User: What is the target here, and which binder do we start from?

Expert: The target is a DUF4440 domain-containing protein from Pseudomonas, and the binder is a small helical protein of 65 residues. Both the structures and the binding outcomes discussed here come from computation, not from measurement.
Target sequence: MDHLTQAMLHKDIAQLQALTADNLTYGHSSGKIQNKQEFIADIETGRSGFKTLEMQKQTIIMNGDTALVRNHFSAQAVNSGVEVPTEIENFQVWQKQKGKWLLIGRQAYKF
Starting binder, the first template: MSVQEMIEAHQRFVQGHREAFRLFLEANRDNPEFSPEEAEEFREYLTDLINEHQDRLIKSIRQQQ

Co-folded model of the target and the binder:
Amino acid sequence: MDHLTQAMLHKDIAQLQALTADNLTYGHSSGKIQNKQEFIADIETGRSGFKTLEMQKQTIIMNGDTALVRNHFSAQAVNSGVEVPTEIENFQVWQKQKGKWLLIGRQAYKF
Amino acid sequence: MSVQEMIEAHQRFVQGHREAFRLFLEANRDNPEFSPEEAEEFREYLTDLINEHQDRLIKSIRQQQ
């Protein structure tokens, strides 16, 4: 369930590659949209990341090989070395491919 | 429409509303009658629209099985 959260917190690149689909579209609350390679590179280099990250109020809707996740991110985000308290709404789409659940899409928003 | 295309459409919908909020704040930057409460109300309205778009996306994906 929270394997993605742990991989992001600990910058576990191999796990991030294993949990994300090749066609990933990852949208940040800033408006930036990244593919898989861009998403992983930002975490690997430290340009994006989290000191702490907690998902709250999670709702999961299953339909066959597709899962839709809504939750609230409560985090200490790190953006270019600066820690920022962050409260964002998060929407994820997961797809089961060859027996593995992979993240195919994410979009966050905050106001 | 594929699941991928539906996700990308949602992302564009969110980005458009993000821009609308920014423009709303900019248009009222020097308005003495504009209050933080009005900004909060518009923010809540835009959040509700985003949540409704997500509900439609979920429904559309379920219909495609």

User: What does the target's site look like, and how does the template sit on it?

Expert: It is mostly a face of β-strands with a greasy, aromatic character: I33, I61, L68, F91, V93, I104 and Y109. Polar loops border it at N23 and S29–S30, and the chain ends in K110 and F111. The binder lays two helices across it. On helix 1, I7 sits against target V93, I104 and G105, while Q11 hydrogen-bonds around T25 and R106. On helix 2, L46 and I50 cover F111, D55 forms a salt bridge with R70, and L57 and I58 meet F91, I61 and L68.

User: Start with F21W. Position 21 is on helix 1, facing target F111. What does the mutation do?

Expert: The mutant scores about level with the template, so the template stays as it is. F21 lies against target F111, and W21 does the same. The likely reason is that one aromatic side chain stands in for another against an aromatic partner.

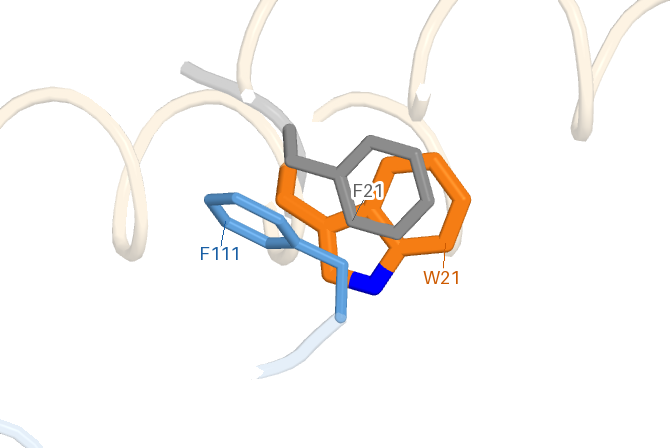
Close-up of F21W on the binder, with the old side chain in gray, the new one in orange and target residue F111 in blue. Dashes in these pictures mark polar contacts in a single prediction; the text follows the consensus of the predictions, so the two can differ.

User: Now N51Q, on helix 2. What changes?

Expert: This mutant is predicted to improve binding, and Q51 enters the template. N51 has a hydrogen bond to target Y109, plus one from its own backbone to R70. Q51 keeps both and also rests against Y109. Glutamine is the longer side chain, which probably allows that extra contact. Elsewhere, Q4 loses a hydrogen bond to the backbone of target N23, evidently an affordable loss in the model.

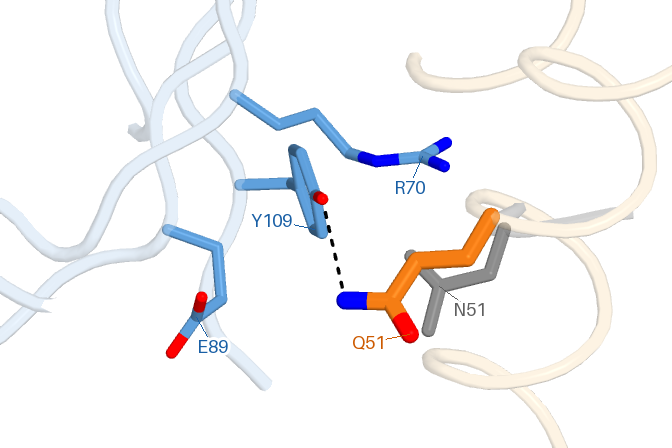
Close-up of N51Q on the binder, with target residues R70, E89 and Y109.

User: Next is Q15R, back on helix 1. How does it compare?

Expert: Predicted affinity is essentially unchanged, and Q15 stays in the template. Q15's side chain hydrogen-bonds to the backbone of target G31. R15 gives that up and only grazes G31 and I33, while the binder's H10 gains a contact with Q107. The small gain may offset the small loss.

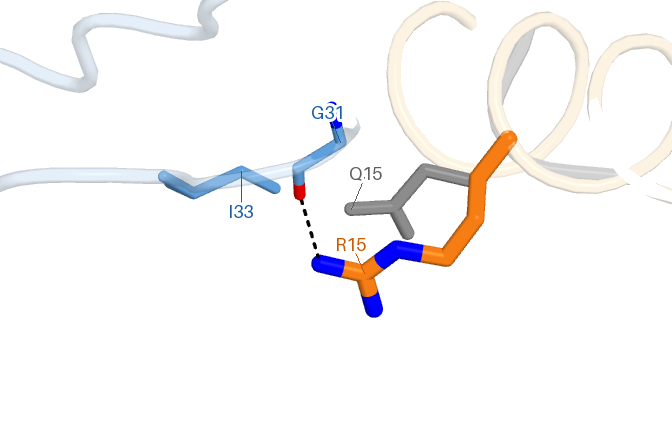
Close-up of Q15R on the binder, with target residues G31 and I33.

User: What about H10Y? In the starting design, H10 sits against target F91.

Expert: The mutant scores far below the template, which keeps H10. The modelled complex is too uncertain for Y10's contacts to be read, so they can't explain the drop. Tyrosine is bulkier than histidine, and one possibility is that this spot has no room for it.

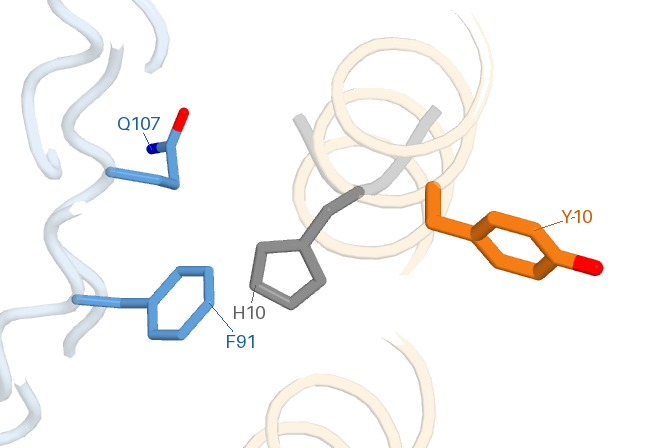
Close-up of H10Y on the binder, laid onto the earlier design's pose, with target residues F91 and Q107.

User: The next mutant carries four mutations: Q4I, H17Q, F21W and I50V. What happens?

Expert: Together they are predicted to improve binding, and all four join the template. Q4 has a hydrogen bond to target N23; I4 instead lies against N23 and T25, and the neighbouring I7 now reaches T25 too. The other three keep their partners: Q17 and W21 stay on F111, and V50 stays on Y109 and F111. The clearest change is at position 4, where a greasy side chain may suit the edge of this site better than a polar one, but the four mutations aren't separated. F21W made no real difference when tried alone.

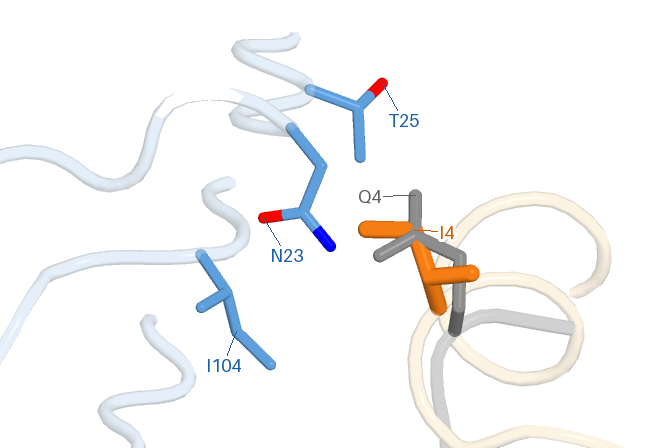
Close-up of Q4I on the binder, with target residues N23, T25 and I104.

User: Then another four at once: E8Q, Q15R, R18K and R62L. How do they do?

Expert: This mutant scores above the template, and all four mutations are carried forward. Q8 settles against target T25, which E8 hardly met. R15 now hydrogen-bonds to the backbone of G31 and also covers G31 and I33. K18 swaps R18's hydrogen bonds to the S29 and S30 backbones for one to the backbone of K110. L62 lies against target I61, N63 and L68, where R62 met only N63. Trading a charge for a greasy side chain beside I61 and L68 is a plausible source of the gain, though no single mutation can be credited. There are losses as well, including Q51's backbone hydrogen bond to R70.

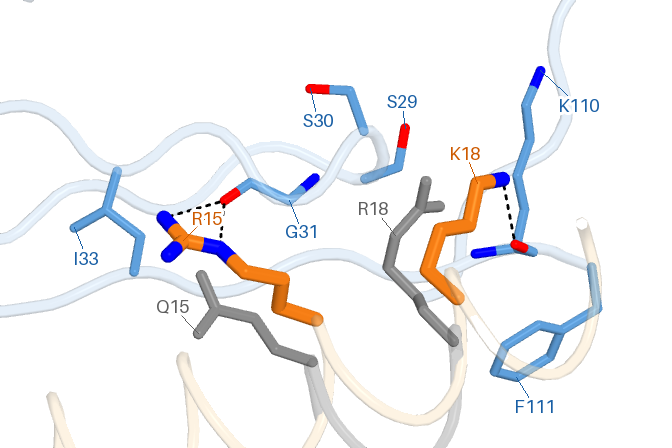
Close-up of R18K and Q15R on the binder, with target residues S29, S30, G31, I33, K110 and F111.

User: I7Y comes paired with I58F, so both helices get a larger aromatic residue. What is the result?

Expert: Predicted affinity decreases sharply, and both isoleucines stay. Oddly, the contacts don't look poor. Y7 still meets T25, V93 and G105 on the target and adds hydrogen bonds to the backbones of F91 and Q107, though it loses I104. F58 gains target I61 and gives up F91. Q11 also loses its hydrogen bond to the backbone of T25. The contact list doesn't account for so large a drop; crowding by the bigger rings is a possible cause.

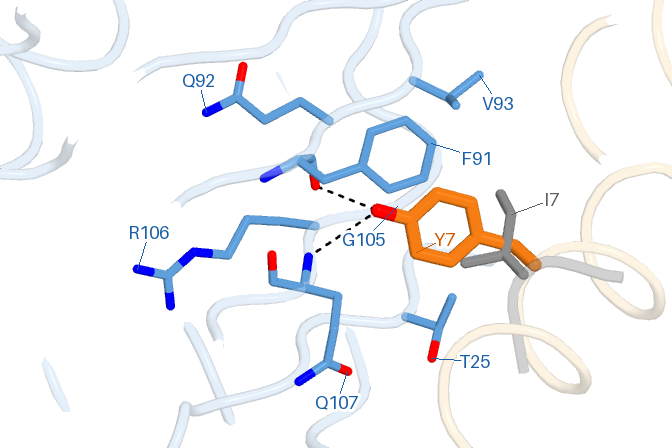
Close-up of I7Y on the binder, with target residues T25, F91, Q92, V93, G105, R106 and Q107.

User: D55Q removes the charge that pairs with target R70. Does that matter?

Expert: Hardly, in the predictions: the mutant ranks level with the template, which keeps D55. The salt bridge disappears, Q55 only brushes R70, and the nearby Q54 loses its hydrogen bond to R70 as well. Since the outcome barely moves, these polar links to R70 seem to add little here.

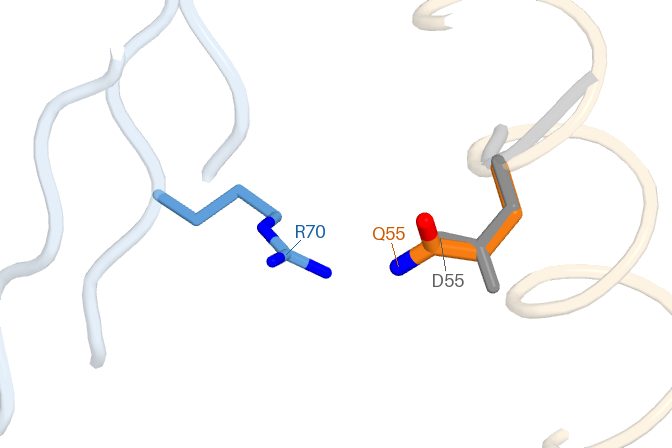
Close-up of D55Q on the binder, with target residue R70.

User: Next are R15H, Q54H, I61K and L62F together. What do they do?

Expert: The set is predicted to impair binding severely, and none of it is kept. The binder's I61 lies against target L68, whereas K61 merely skims N63. F62 sits on N63 and T66 but loses target I61 and L68. H15 keeps G31 but drops its hydrogen bond there and its contact with I33, while H54 still holds R70 and F91. A charged lysine is a poor match for greasy L68, which may be part of the problem, but the four changes can't be told apart.

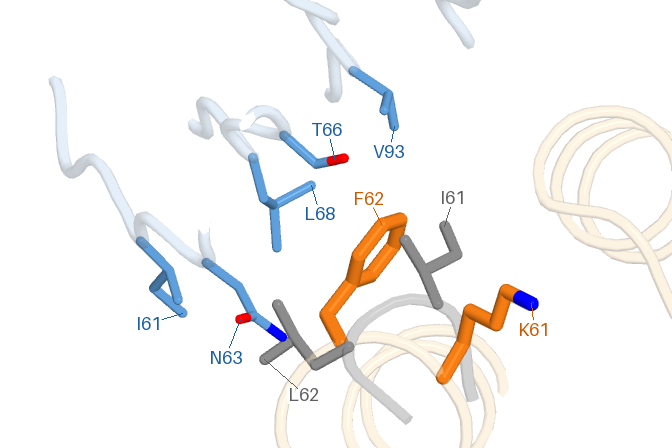
Close-up of L62F and I61K on the binder, with target residues I61, N63, T66, L68 and V93.

User: How about E52R, a full reversal of charge on helix 2?

Expert: It leaves predicted affinity about where it was, and E52 remains. Neither E52 nor R52 keeps any lasting contact with the target, which probably explains the indifference.

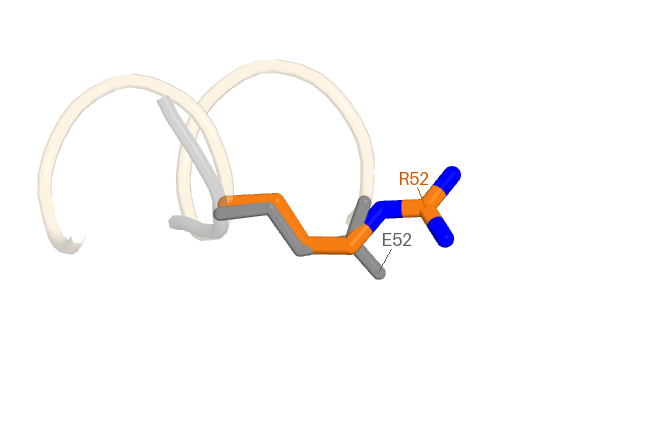
Close-up of E52R on the binder, where no target residue is close enough to be drawn.

User: Now a pair, E19Q and T47V. What do the models say?

Expert: The pair scores above the template, and both mutations are adopted. T47 only skims target Y109 and F111, while V47 sits firmly against both. Position 19 has no lasting target contact before or after. K18 also reaches F111, and R22 gains a hydrogen bond to the backbone of S30. Valine's greasier side chain suits that aromatic pair, so T47V is the likelier contributor, though the two were not tried separately.

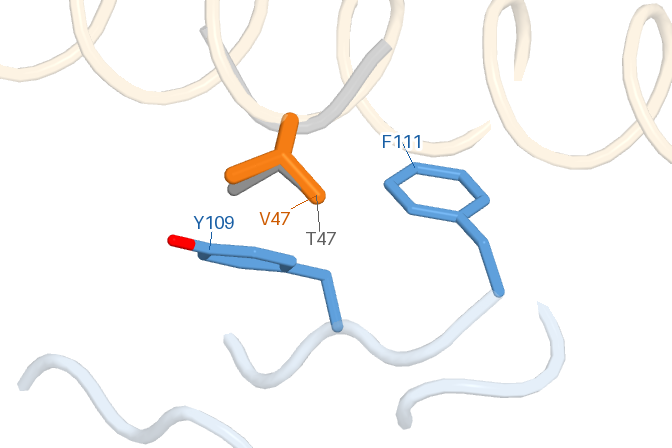
Close-up of T47V on the binder, with target residues Y109 and F111.

User: Then Q8N, R22Q, L46M and I58P, all in the helices. What is the outcome?

Expert: This mutant falls far below the template, which is unchanged. The model gives no dependable placement, so the new contacts can't be compared. What is at stake is Q8 on T25, R22's hydrogen bond to the backbone of S30, L46 on F111, and I58 on L68 and F91. Proline tends to break helices, so I58P is a natural suspect, but the set doesn't isolate it.

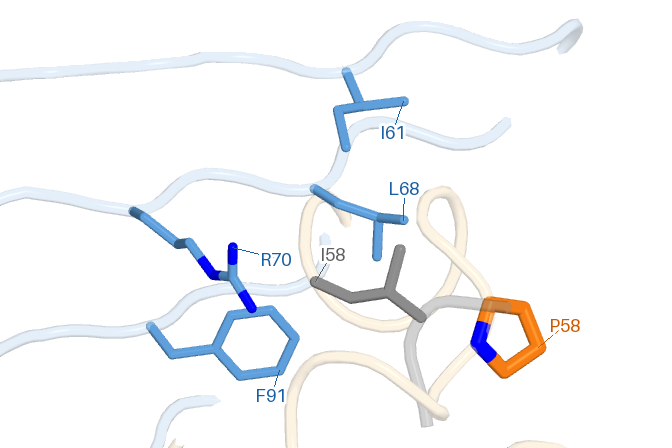
Close-up of I58P on the binder, laid onto the earlier design's pose, with target residues I61, L68, R70 and F91.

User: I4T and V47P come next. How do they fare?

Expert: The pair is predicted to impair binding, and the template holds. I4 rests against target N23 and I104; T4 has a hydrogen bond to N23 instead. P47 keeps F111 but loses Y109, and Q51 loses its hydrogen bond to Y109. A proline within helix 2 could disturb its surroundings, but the share of each mutation is unknown.

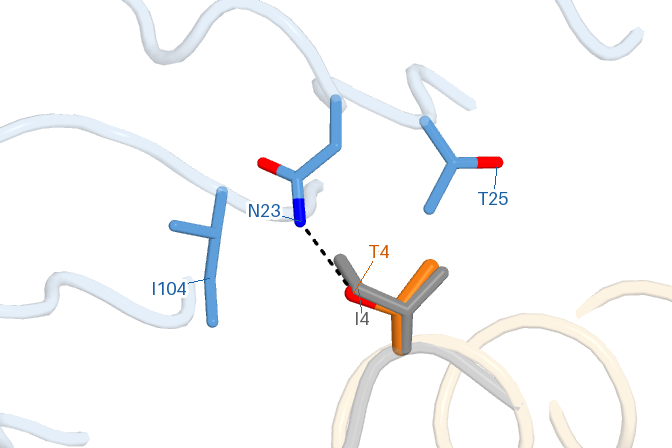
Close-up of I4T on the binder, with target residues N23, T25 and I104.

User: Position 21 again, this time W21Y alone. What does tyrosine do there?

Expert: Predicted affinity decreases, so W21 stays. Y21 still lies against target F111, but R22 loses its hydrogen bond to the backbone of S30 and V47 loses Y109. Phenylalanine and tryptophan ranked alike here earlier, so tyrosine's polar hydroxyl may be what suits this greasy spot less.

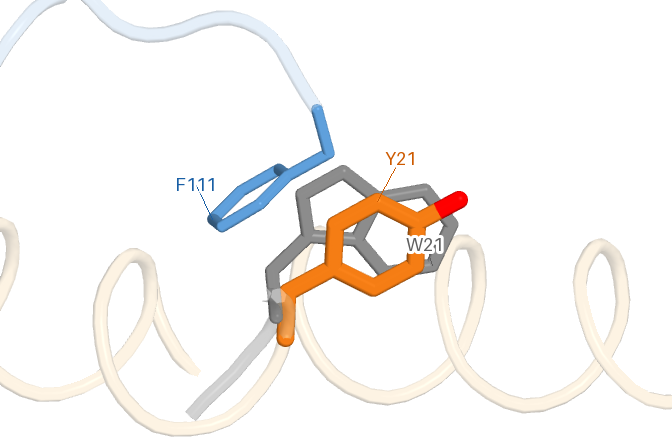
Close-up of W21Y on the binder, with target residue F111.

User: What if four positions return to their starting residues: I4Q, R15Q, V50I and Q51N?

Expert: The mutant scores far below the template, and none of the four is taken up. Q4 hydrogen-bonds to the backbone of target N23 but loses I104. Q15 holds G31 and I33, I50 keeps Y109 and F111, and N51 keeps its hydrogen bond to Y109. Further off, Q17 loses F111 and R22 loses the S30 backbone. Losing a greasy contact at I104 may contribute, yet the listed contacts don't explain a drop this large.

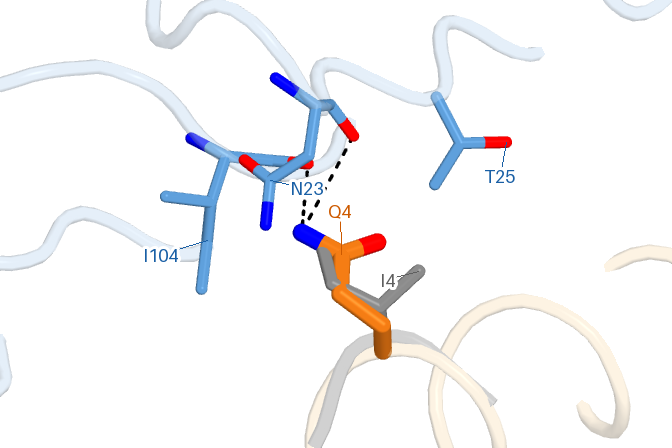
Close-up of I4Q on the binder, with target residues N23, T25 and I104.

User: And R22E, L57K, I58M and Q65R together?

Expert: Binding is predicted to be far weaker, and the template stands. The pose is again too uncertain to read. In the template, R22 hydrogen-bonds to the S30 backbone, L57 lies on F91, I58 covers L68 and F91, and Q65 meets N63 and T66. Placing lysine's charge against greasy F91 is one plausible fault among four changes.

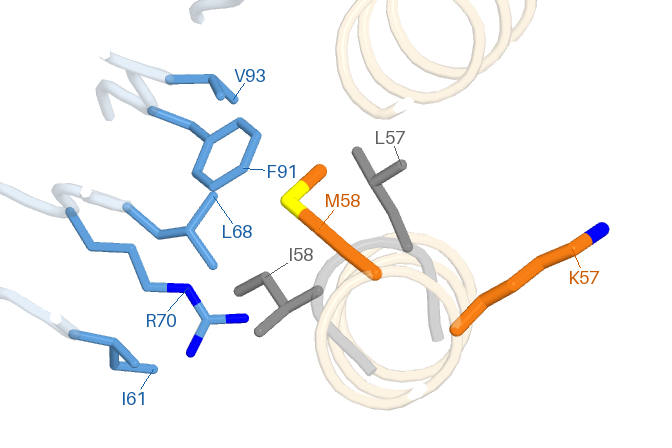
Close-up of I58M and L57K on the binder, laid onto the earlier design's pose, with target residues I61, L68, R70, F91 and V93.

User: That was the last mutant. Which design ranks best?

Expert: The template as it stands after E19Q and T47V, which is predicted to bind far better than the starting design. It carries eleven mutations: Q4I, E8Q, Q15R, H17Q, R18K, E19Q, F21W, T47V, I50V, N51Q and R62L.
Best design: MSVIEMIQAHQRFVRGQKQAWRLFLEANRDNPEFSPEEAEEFREYLVDLVQEHQDRLIKSILQQQ

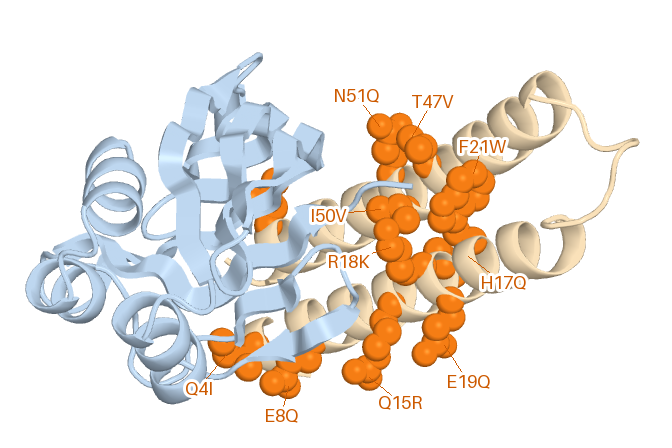
The whole final complex, with the target in pale blue, the binder in pale orange and the side chains that differ from the start as orange spheres.

User: So what does this target want from a binder?

Expert: The predictions favor a greasy surface with polar contacts at its rim. Around target F111 and Y109, they favor an aromatic residue at 21, with F or W preferred to Y, and aliphatic residues at 46, 47 and 50. Q51 beside Y109 is the best-supported single choice, since N51Q helped alone.

Along target F91, I61 and L68, aliphatic side chains at 57, 58, 61 and 62 look best. Every set that altered them from the current template fell far, though always alongside other changes. Isoleucine at 7 and 4 fits the same pattern with the same doubt. H10 is worth keeping, because H10Y alone was costly.

At the rim, side chains that can hydrogen-bond suit the loop and strand backbones: Q11 at T25 and R106, K18 at K110 and R22 at S30. Position 15 is less settled, as Q and R ranked alike when compared directly. D55 and E52 tolerated their single swaps, so charge there seems to matter little.

What to avoid, on this evidence, is charge against the greasy strands, proline within the helices, and larger aromatics in place of I7 and I58. These warnings come from combined mutations, so each would need testing alone.